Shaping a minibinder for a hydrogenase maturation protease

The target was a hydrogenase maturation protease from Desulfovibrionales, possibly a single domain of it: MDWSKMFNSRVVVFGCGNVLYADDGIGPALIAALEKDPDVPDDVALLDVGTSIRGLLFDMVLSDKLPERVVVVDAVTQSDREPGEIFEIDVDQMDPKKISDFTLHQFPTTNLLKELRDSTGIDLKILVVQSAYIPEAMEEGLSPTLQAKLPELMAKVKTYF

The starting binder had 64 residues: MKKMTKEEVREKLYGLDEKIEEIIEKLAESGDNDDDGEELIEELWDIVEKFVAILRKYFREKEQ

Structure prediction before any mutation:
């Protein structure tokens, strides 16, 4: 992982989640796939951040250079979404009291991302995929549903470049 | 009052992040609808407000 690229890129893509828990690994899986894609421009940083995005955000905003756009990709489990559904989160329309609709590693990160956008002018995109399966015990590998959606997710992320 | 240095801001943000991680671990153990869970959620919101305040102060001072 080339962390110095995060500080010198126009667009930074954060793939969030834990590869050891099935569909919670969709963010890292996306990053791995994009790293092999020759169409990704040199000024786009691709970062597999696992569950530890907040410290990287602090380092990014404290640097002398900020990206123009931050794209965060993660899995979600929302009661009104179909497994594999890809959608954007609008931080301006979020109800902060509906914490149970988000995974815990998203909750304080989303509020921080909103504040970073408001304080810095960074363009923020939060793109999520409705999980089909996230087990309680460790189980590597995306569900067939999310594996099938990976090319569509890659195409959508590339529209933010 | 003296402006915060980048290192002071970093230290404060990372310190609050450690508290967030601790709270998230406790929430995972206690379940979402527990009475203890409500207190932890309130504590988490207090920490988020501190994050926001630190960031706002830092960027306001940087523009001057």
């Amino acid at each position: 992982m080339d962390w110095s690229k995060m500080f010198n890129s126009r667009v930074v893509v954060f793939g969030c989640g834990n590869v050891l828990y099935a569909d919670d690994g969709i963010g890292p899986a996306l990053i791995a796939a994009l790293e092999k894609d020759p169409d990704v421009p040199d000024d786009v940083a691709l970062l597999d951040v696992g569950t530890s995005i907040r410290g990287l955000l602090f380092d990014m905003v404290l640097s002398d250079k900020l990206p123009e756009r931050v794209v965060v990709v993660d899995a979600v489990t929302q009661s009104d979404r179909e497994p594999g559904e890809i959608f954007e989160i609008d931080v301006d329309q979020m109800d902060p009291k509906k914490i149970s609709d988000f995974t815990l590693h998203q909750f304080p990160t989303t509020n921080l991302l909103k504040e970073l956008r408001d304080s810095t002018g960074i363009d923020l995109k939060i793109l999520v995929v409705q999980s089909a399966y996230i087990p309680e015990a460790m189980e590597e590998g995306l569900s067939p549903t999310l594996q099938a959606k990976l090319p569509e997710l890659m195409a959508k992320v590339k529209t933010y470049f | 009052m003296k402006k915060m240095t980048k290192e002071e801001v970093r230290e404060k943000l990372y310190g609050l992040d450690e508290k967030i991680e601790e709270i998230i671990e406790k929430l995972a153990e206690s379940g979402d609808n527990d009475d203890d869970g409500e207190e932890l959620i309130e504590e988490l919101w207090d920490i988020v407000e501190k994050f926001v305040a630190i960031l706002r102060k830092y960027f306001r001072e940087k523009e001057q």

The site was mostly helical. At one end, binder helix 1 lay against target F58 and L62, with salt bridges from D17 and E21 to target R54 and from K6 to target D64. Helix 2 ran from target P96 and F107, past target E115, to target V61, S119 and T120. Target residues are always labelled as such below, and all others belong to the binder.

Every structure and every effect on binding came from computation, with no experiment behind it. Each variant was built on the best design so far, called the reference, and compared with it.

With S30→P/I41→V, the predicted affinity for the target stayed about where it was. Loop position 30 had no lasting contact as serine or proline. V41 settled against target I99, which the isoleucine had only grazed, but this brought no clear benefit and neither mutation was kept.

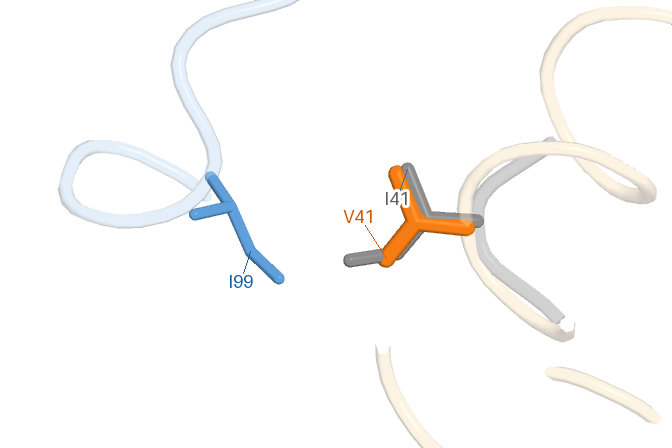
I41→V beside target I99, with the old side chain gray, the new one orange and target residues blue. Dashes in these pictures mark polar contacts in a single prediction; the text counts only contacts that most of the models share.

For the L13→T/L44→Y/Y58→R variant, modelled binding deteriorated. The original side chains had rested on target F58, F107 and L62, respectively, and the variant could not be placed reliably. More polar groups may have suited these hydrophobic partners poorly, though no single mutation could be blamed.

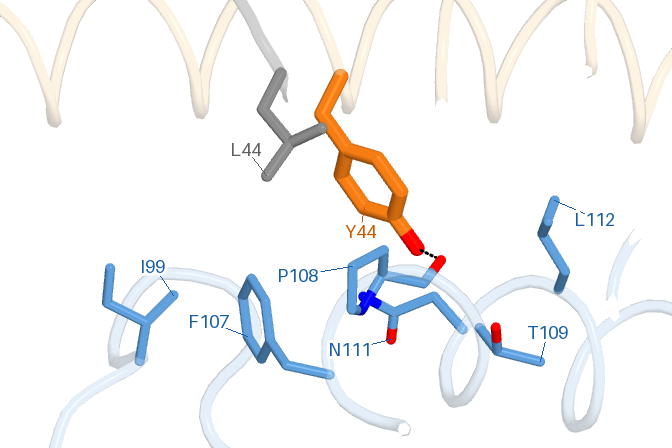
L44→Y with target I99, F107, P108 and N111.

The R10→N/L44→M variant was predicted to bind about the same. N10 gave up the salt bridge to target D59 while staying against target L62, and methionine took over from leucine on target F107. That salt bridge therefore looked dispensable, but the starting design remained the reference.

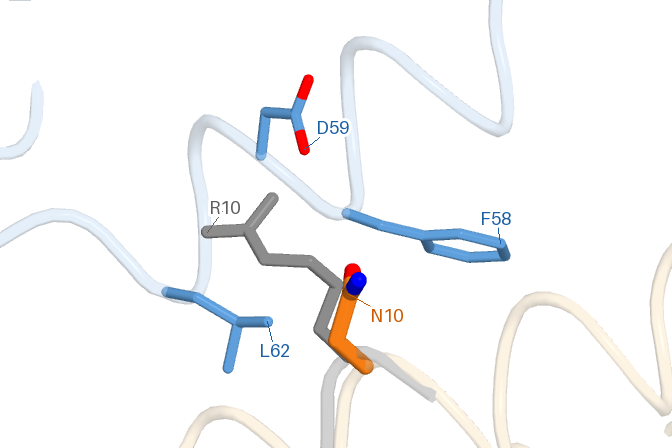
R10→N with target F58, D59 and L62.

The L13→K/V52→D/Y58→Q variant was expected to show far weaker binding than the reference. No trustworthy arrangement of the complex emerged. Judging from the old contacts, K13 would have brought a charge to the ring of target F58, D52 could have repelled target E115, and Q58 removed an aromatic partner of target L62.

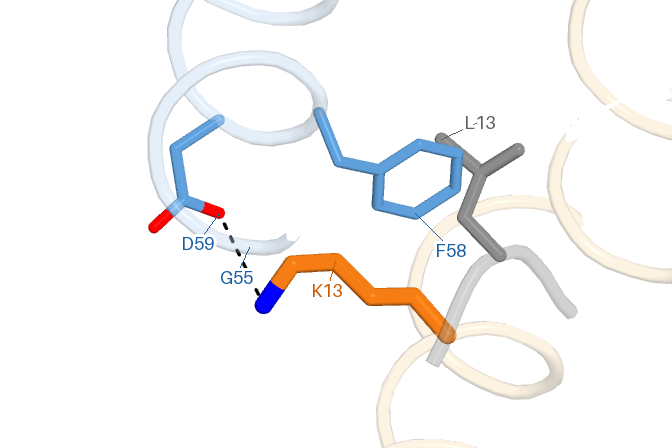
L13→K with target G55, F58 and D59.

With D17→W/F59→T, the computed affinity fell. Tryptophan could not reproduce the salt bridge from D17 to target R54, and threonine offered much less surface than the ring that had covered target V61, S119 and T120. Either loss might have mattered, but the variant's position on the target was uncertain.

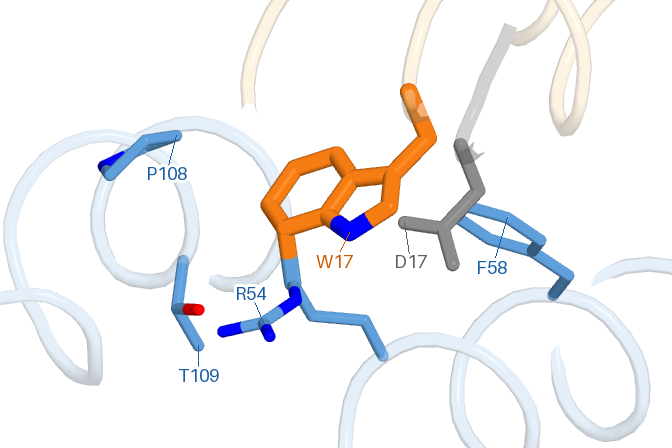
D17→W with target R54, F58, P108 and T109.

For the W45→I/V52→N/Y58→H variant, predicted binding improved, and it became the reference. I45 still met target P96 and F107 but left target N111, which now hydrogen-bonded to N52. Position 58 moved from target L62 to target V61, where histidine bonded to the backbone. Helix 2 also gained hydrophobic contacts through V48, L55 and F59. A closer fit of this helix perhaps outweighed the loss of the polar links from R10 to target D59 and from Y14 to target G55.

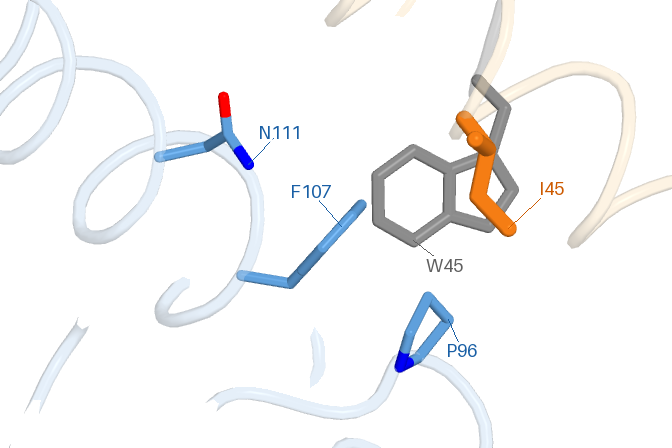
W45→I with target P96, F107 and N111.

The V48→S/F51→N variant bound about the same in the model and was set aside. S48 only brushed target F107, P108 and N111, and N51 scarcely reached target F58, all of which had been firm contacts. The polar links of R10 and Y14 returned, possibly in compensation, although H58 let go of target V61.

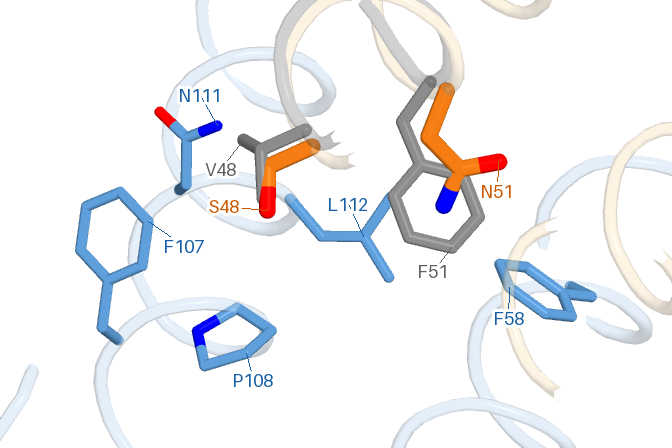
V48→S/F51→N with target F58, F107, P108, N111 and L112.

The Y14→F/F59→W variant was predicted to show weaker binding than the reference. F14 lacked the hydroxyl but still lay on target F58. The larger W59 no longer touched target L116, and neighbouring H58 lost its hydrogen bond to target V61, suggesting that the indole fitted this end of the site less well.

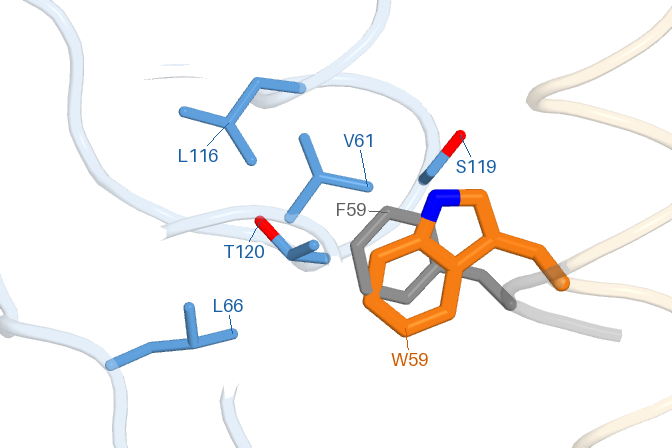
F59→W with target V61, L66, L116, S119 and T120.

With L27→F/L55→Y, the modelled affinity dropped. Both rings kept the partners of the leucines, target L104 for position 27 and target V61, L112 and E115 for position 55. F59 lost target L116, so crowding by Y55 was plausible, but the contacts gave no firm explanation.

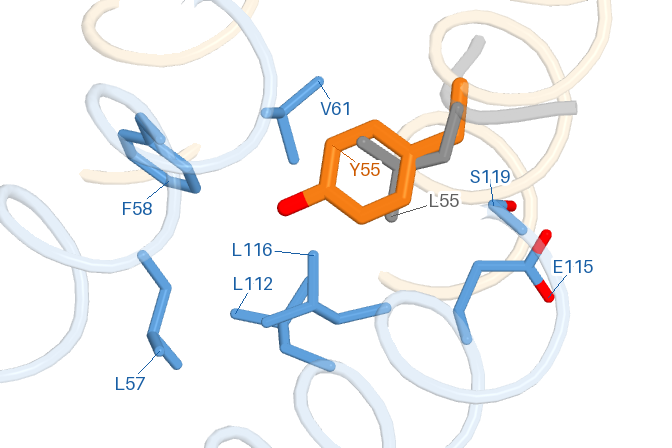
L55→Y with target F58, V61, L112, E115 and L116.

For the I24→L/G37→R variant, computed binding improved, and both mutations were carried forward. L24 sat against target H105, which isoleucine had only skimmed. R37 formed a salt bridge with target D101 from a position that had made no lasting contact. Either could have helped, and arginine also generally favors a helix more than glycine does.

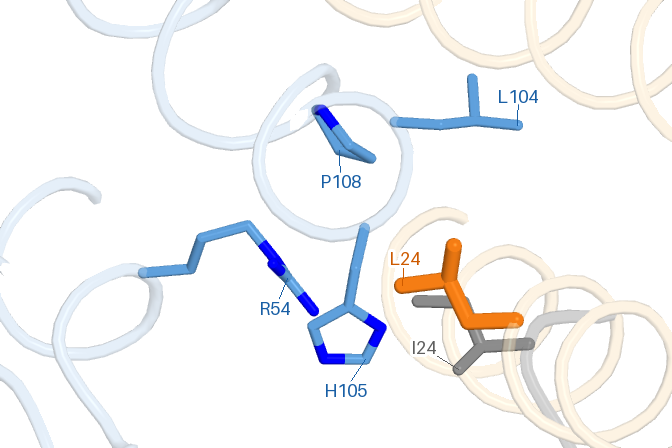
I24→L with target R54, L104, H105 and P108.

The L13→F/D32→S/E42→Y variant was predicted to bind worse. F13 reached target V61 as well as target F58, and S32 removed a negative charge near target D101, both seemingly useful changes. However, Y42 traded a salt bridge with target K97 for a hydrogen bond and packing, and K6 stopped packing against target L62. The lost charge pair or the bulk at position 13 may have been responsible.

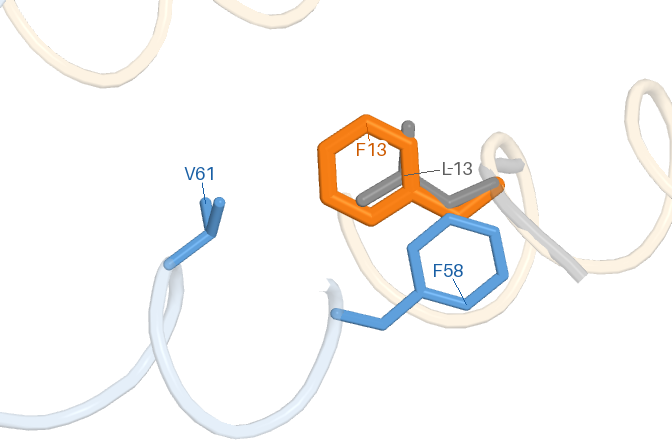
L13→F with target F58 and V61.

The A28→D/F51→V variant was expected to show stronger binding than the reference, and replaced it. Where alanine had made no regular contact, D28 lay against target H105 and hydrogen-bonded to it, a natural pairing of carboxylate and imidazole. V51 left target F58 and only grazed target L112. Together with the earlier asparagine at this position, that suggested the ring of F51 was unnecessary.

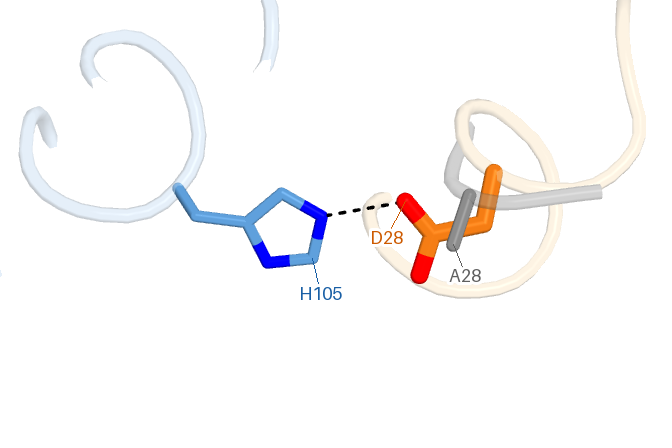
A28→D beside target H105.

With Y14→F/V48→K/F59→Y, the predicted affinity fell sharply, and the complex could not be modelled with confidence. V48 had nestled among target F107, P108 and N111, where serine had been tolerated but a long, charged lysine was probably harder to house. Y59 added a hydroxyl to the ring that had met target V61 and L116, while F14 removed one near target G55 and F58.

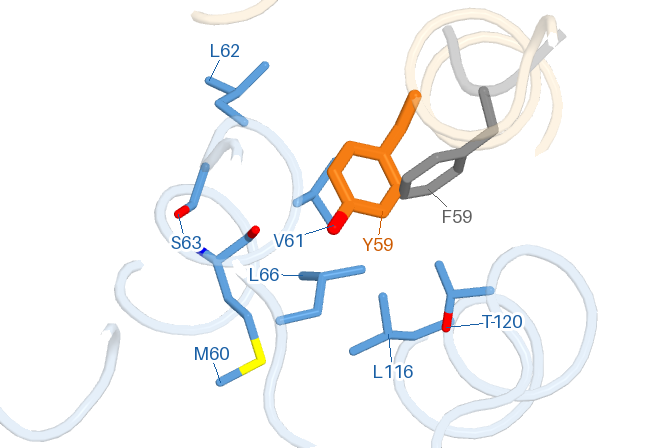
F59→Y, overlaid on the earlier design's pose, with target V61, L62, L116 and T120.

For the D17→Y/R37→H variant, modelled binding deteriorated greatly. The old side chains had formed salt bridges with target R54 and D101, respectively. There was no dependable structure to inspect, but tyrosine and a mostly neutral histidine were unlikely to replace either charge pair.

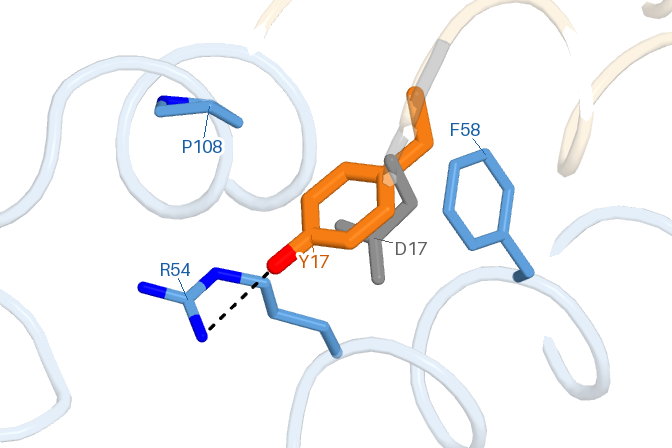
D17→Y with target R54, F58 and P108.

The L13→G/R37→V/F59→V variant bound far worse in the calculation. G13 was left almost out of reach of target F58, V37 lost the salt bridge to target D101, and V59 kept target S119 and T120 but not the hydrophobic target V61 and L116. Three separate parts of the interface thinned at once, so their shares could not be told apart.

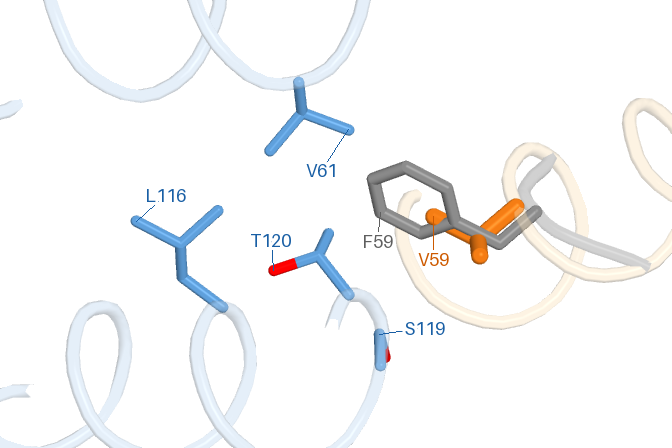
F59→V with target V61, L116, S119 and T120.

The I20→A/L24→F variant was predicted to show weaker binding than the reference. Alanine no longer reached target P108 as I20 had. F24 spread from target H105 onto target L104 and P108, but this wider coverage apparently either fitted poorly or failed to make up for the missing isoleucine.

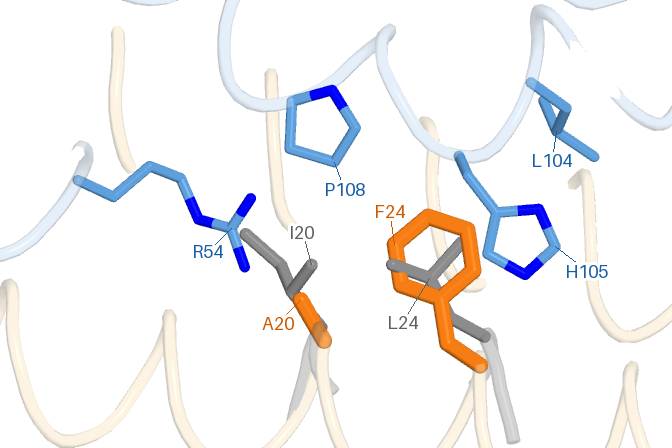
I20→A/L24→F with target R54, L104, H105 and P108.

With I41→Q/F59→W, the computed affinity declined. Q41 stayed on target L104 and exchanged packing against target P96 for a hydrogen bond to its backbone. W59 picked up target L66 but lost target V61 and L116. As in the earlier W59 variant, H58 lost its bond to the target backbone, again hinting that tryptophan was too large. The salt bridge from E42 to target K97 also disappeared.

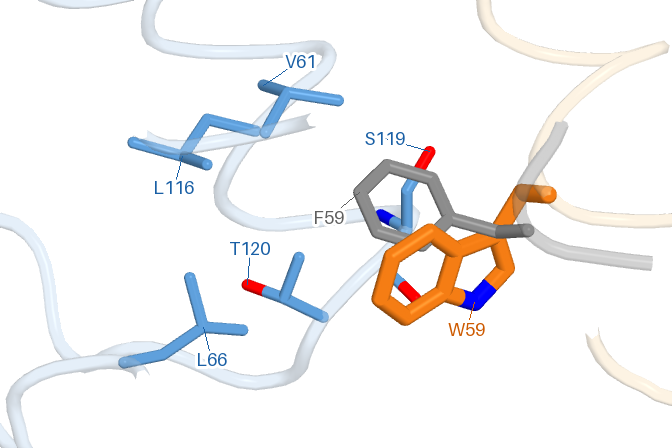
F59→W among target V61, L66, L116, S119 and T120.

For the K19→E/L55→V variant, predicted binding improved, making it the new reference. Position 19 had no persistent target contact with either charge. V55 kept the leucine's partners, target V61 and E115, while H58 regained its packing on target V61. A smaller residue may have let helix 2 sit closer, consistent with the poorer Y55 variant, although an indirect effect of E19 could not be excluded.

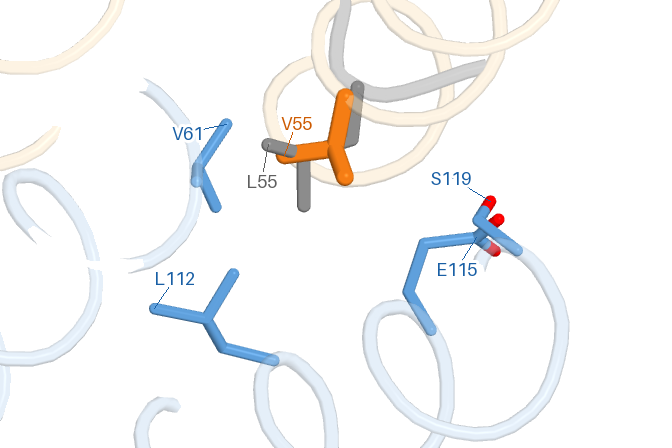
L55→V with target V61, L112, E115 and S119.

The Y14→W/E18→D variant was expected to bind about the same and was not adopted. Tryptophan covered target G55 and F58 just as tyrosine had, gaining no new partner, and neither acid at position 18 engaged the target.

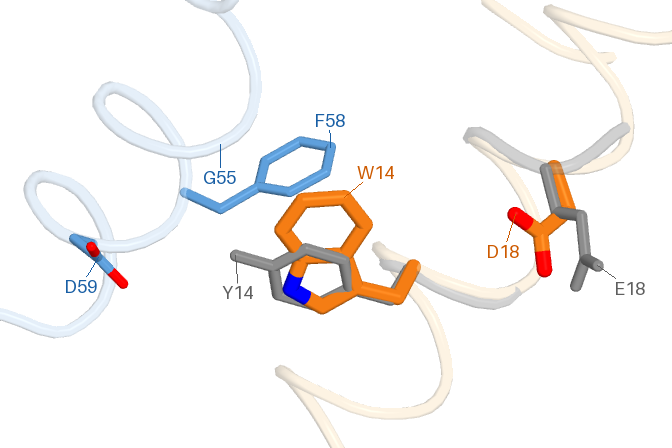
Y14→W/E18→D with target G55, F58 and D59.

The best design overall carried K19→E/I24→L/A28→D/G37→R/W45→I/F51→V/V52→N/L55→V/Y58→H. It was predicted to bind far better than the start, with a confidently modelled interface.

Its sequence was: MKKMTKEEVREKLYGLDEEIEEILEKLDESGDNDDDREELIEELIDIVEKVNAIVRKHFREKEQ

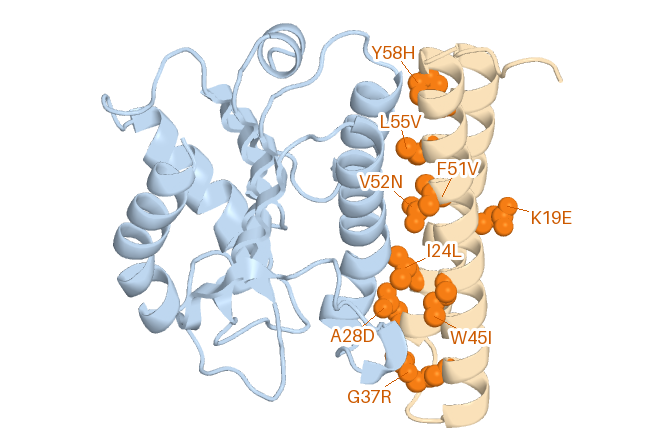
The final complex, with the target pale blue, the binder pale orange and the side chains that differ from the start as orange spheres.

The predictions favored a hydrophobic binder face with closely matched side-chain sizes: leucine at 13 and an aromatic ring at 14 on target F58, isoleucine at 20 on target P108, a small uncharged residue at 48 beside target F107, and phenylalanine at 59 against target V61 and L116. Modest aliphatic residues served at 24, 45, 51 and 55, and a neutral asparagine at 52 beside target E115.

Around that face, they favored complementary charges, with acids at 17 and 21 for target R54 and at 42 for target K97, and bases at 6, 37 and 56 for target D64, D101 and E115. Hydrogen bonds joined D28 to target H105 and H58 to the backbone of target V61.

Because mutations always came in groups, the cautions were inferences. Every variant that replaced L13, D17, R37 or F59 had weaker predicted binding. The predictions also argued against lysine at 48, an acid at 52, and large rings at 24, 27 or 55, even where a ring touched more of the target.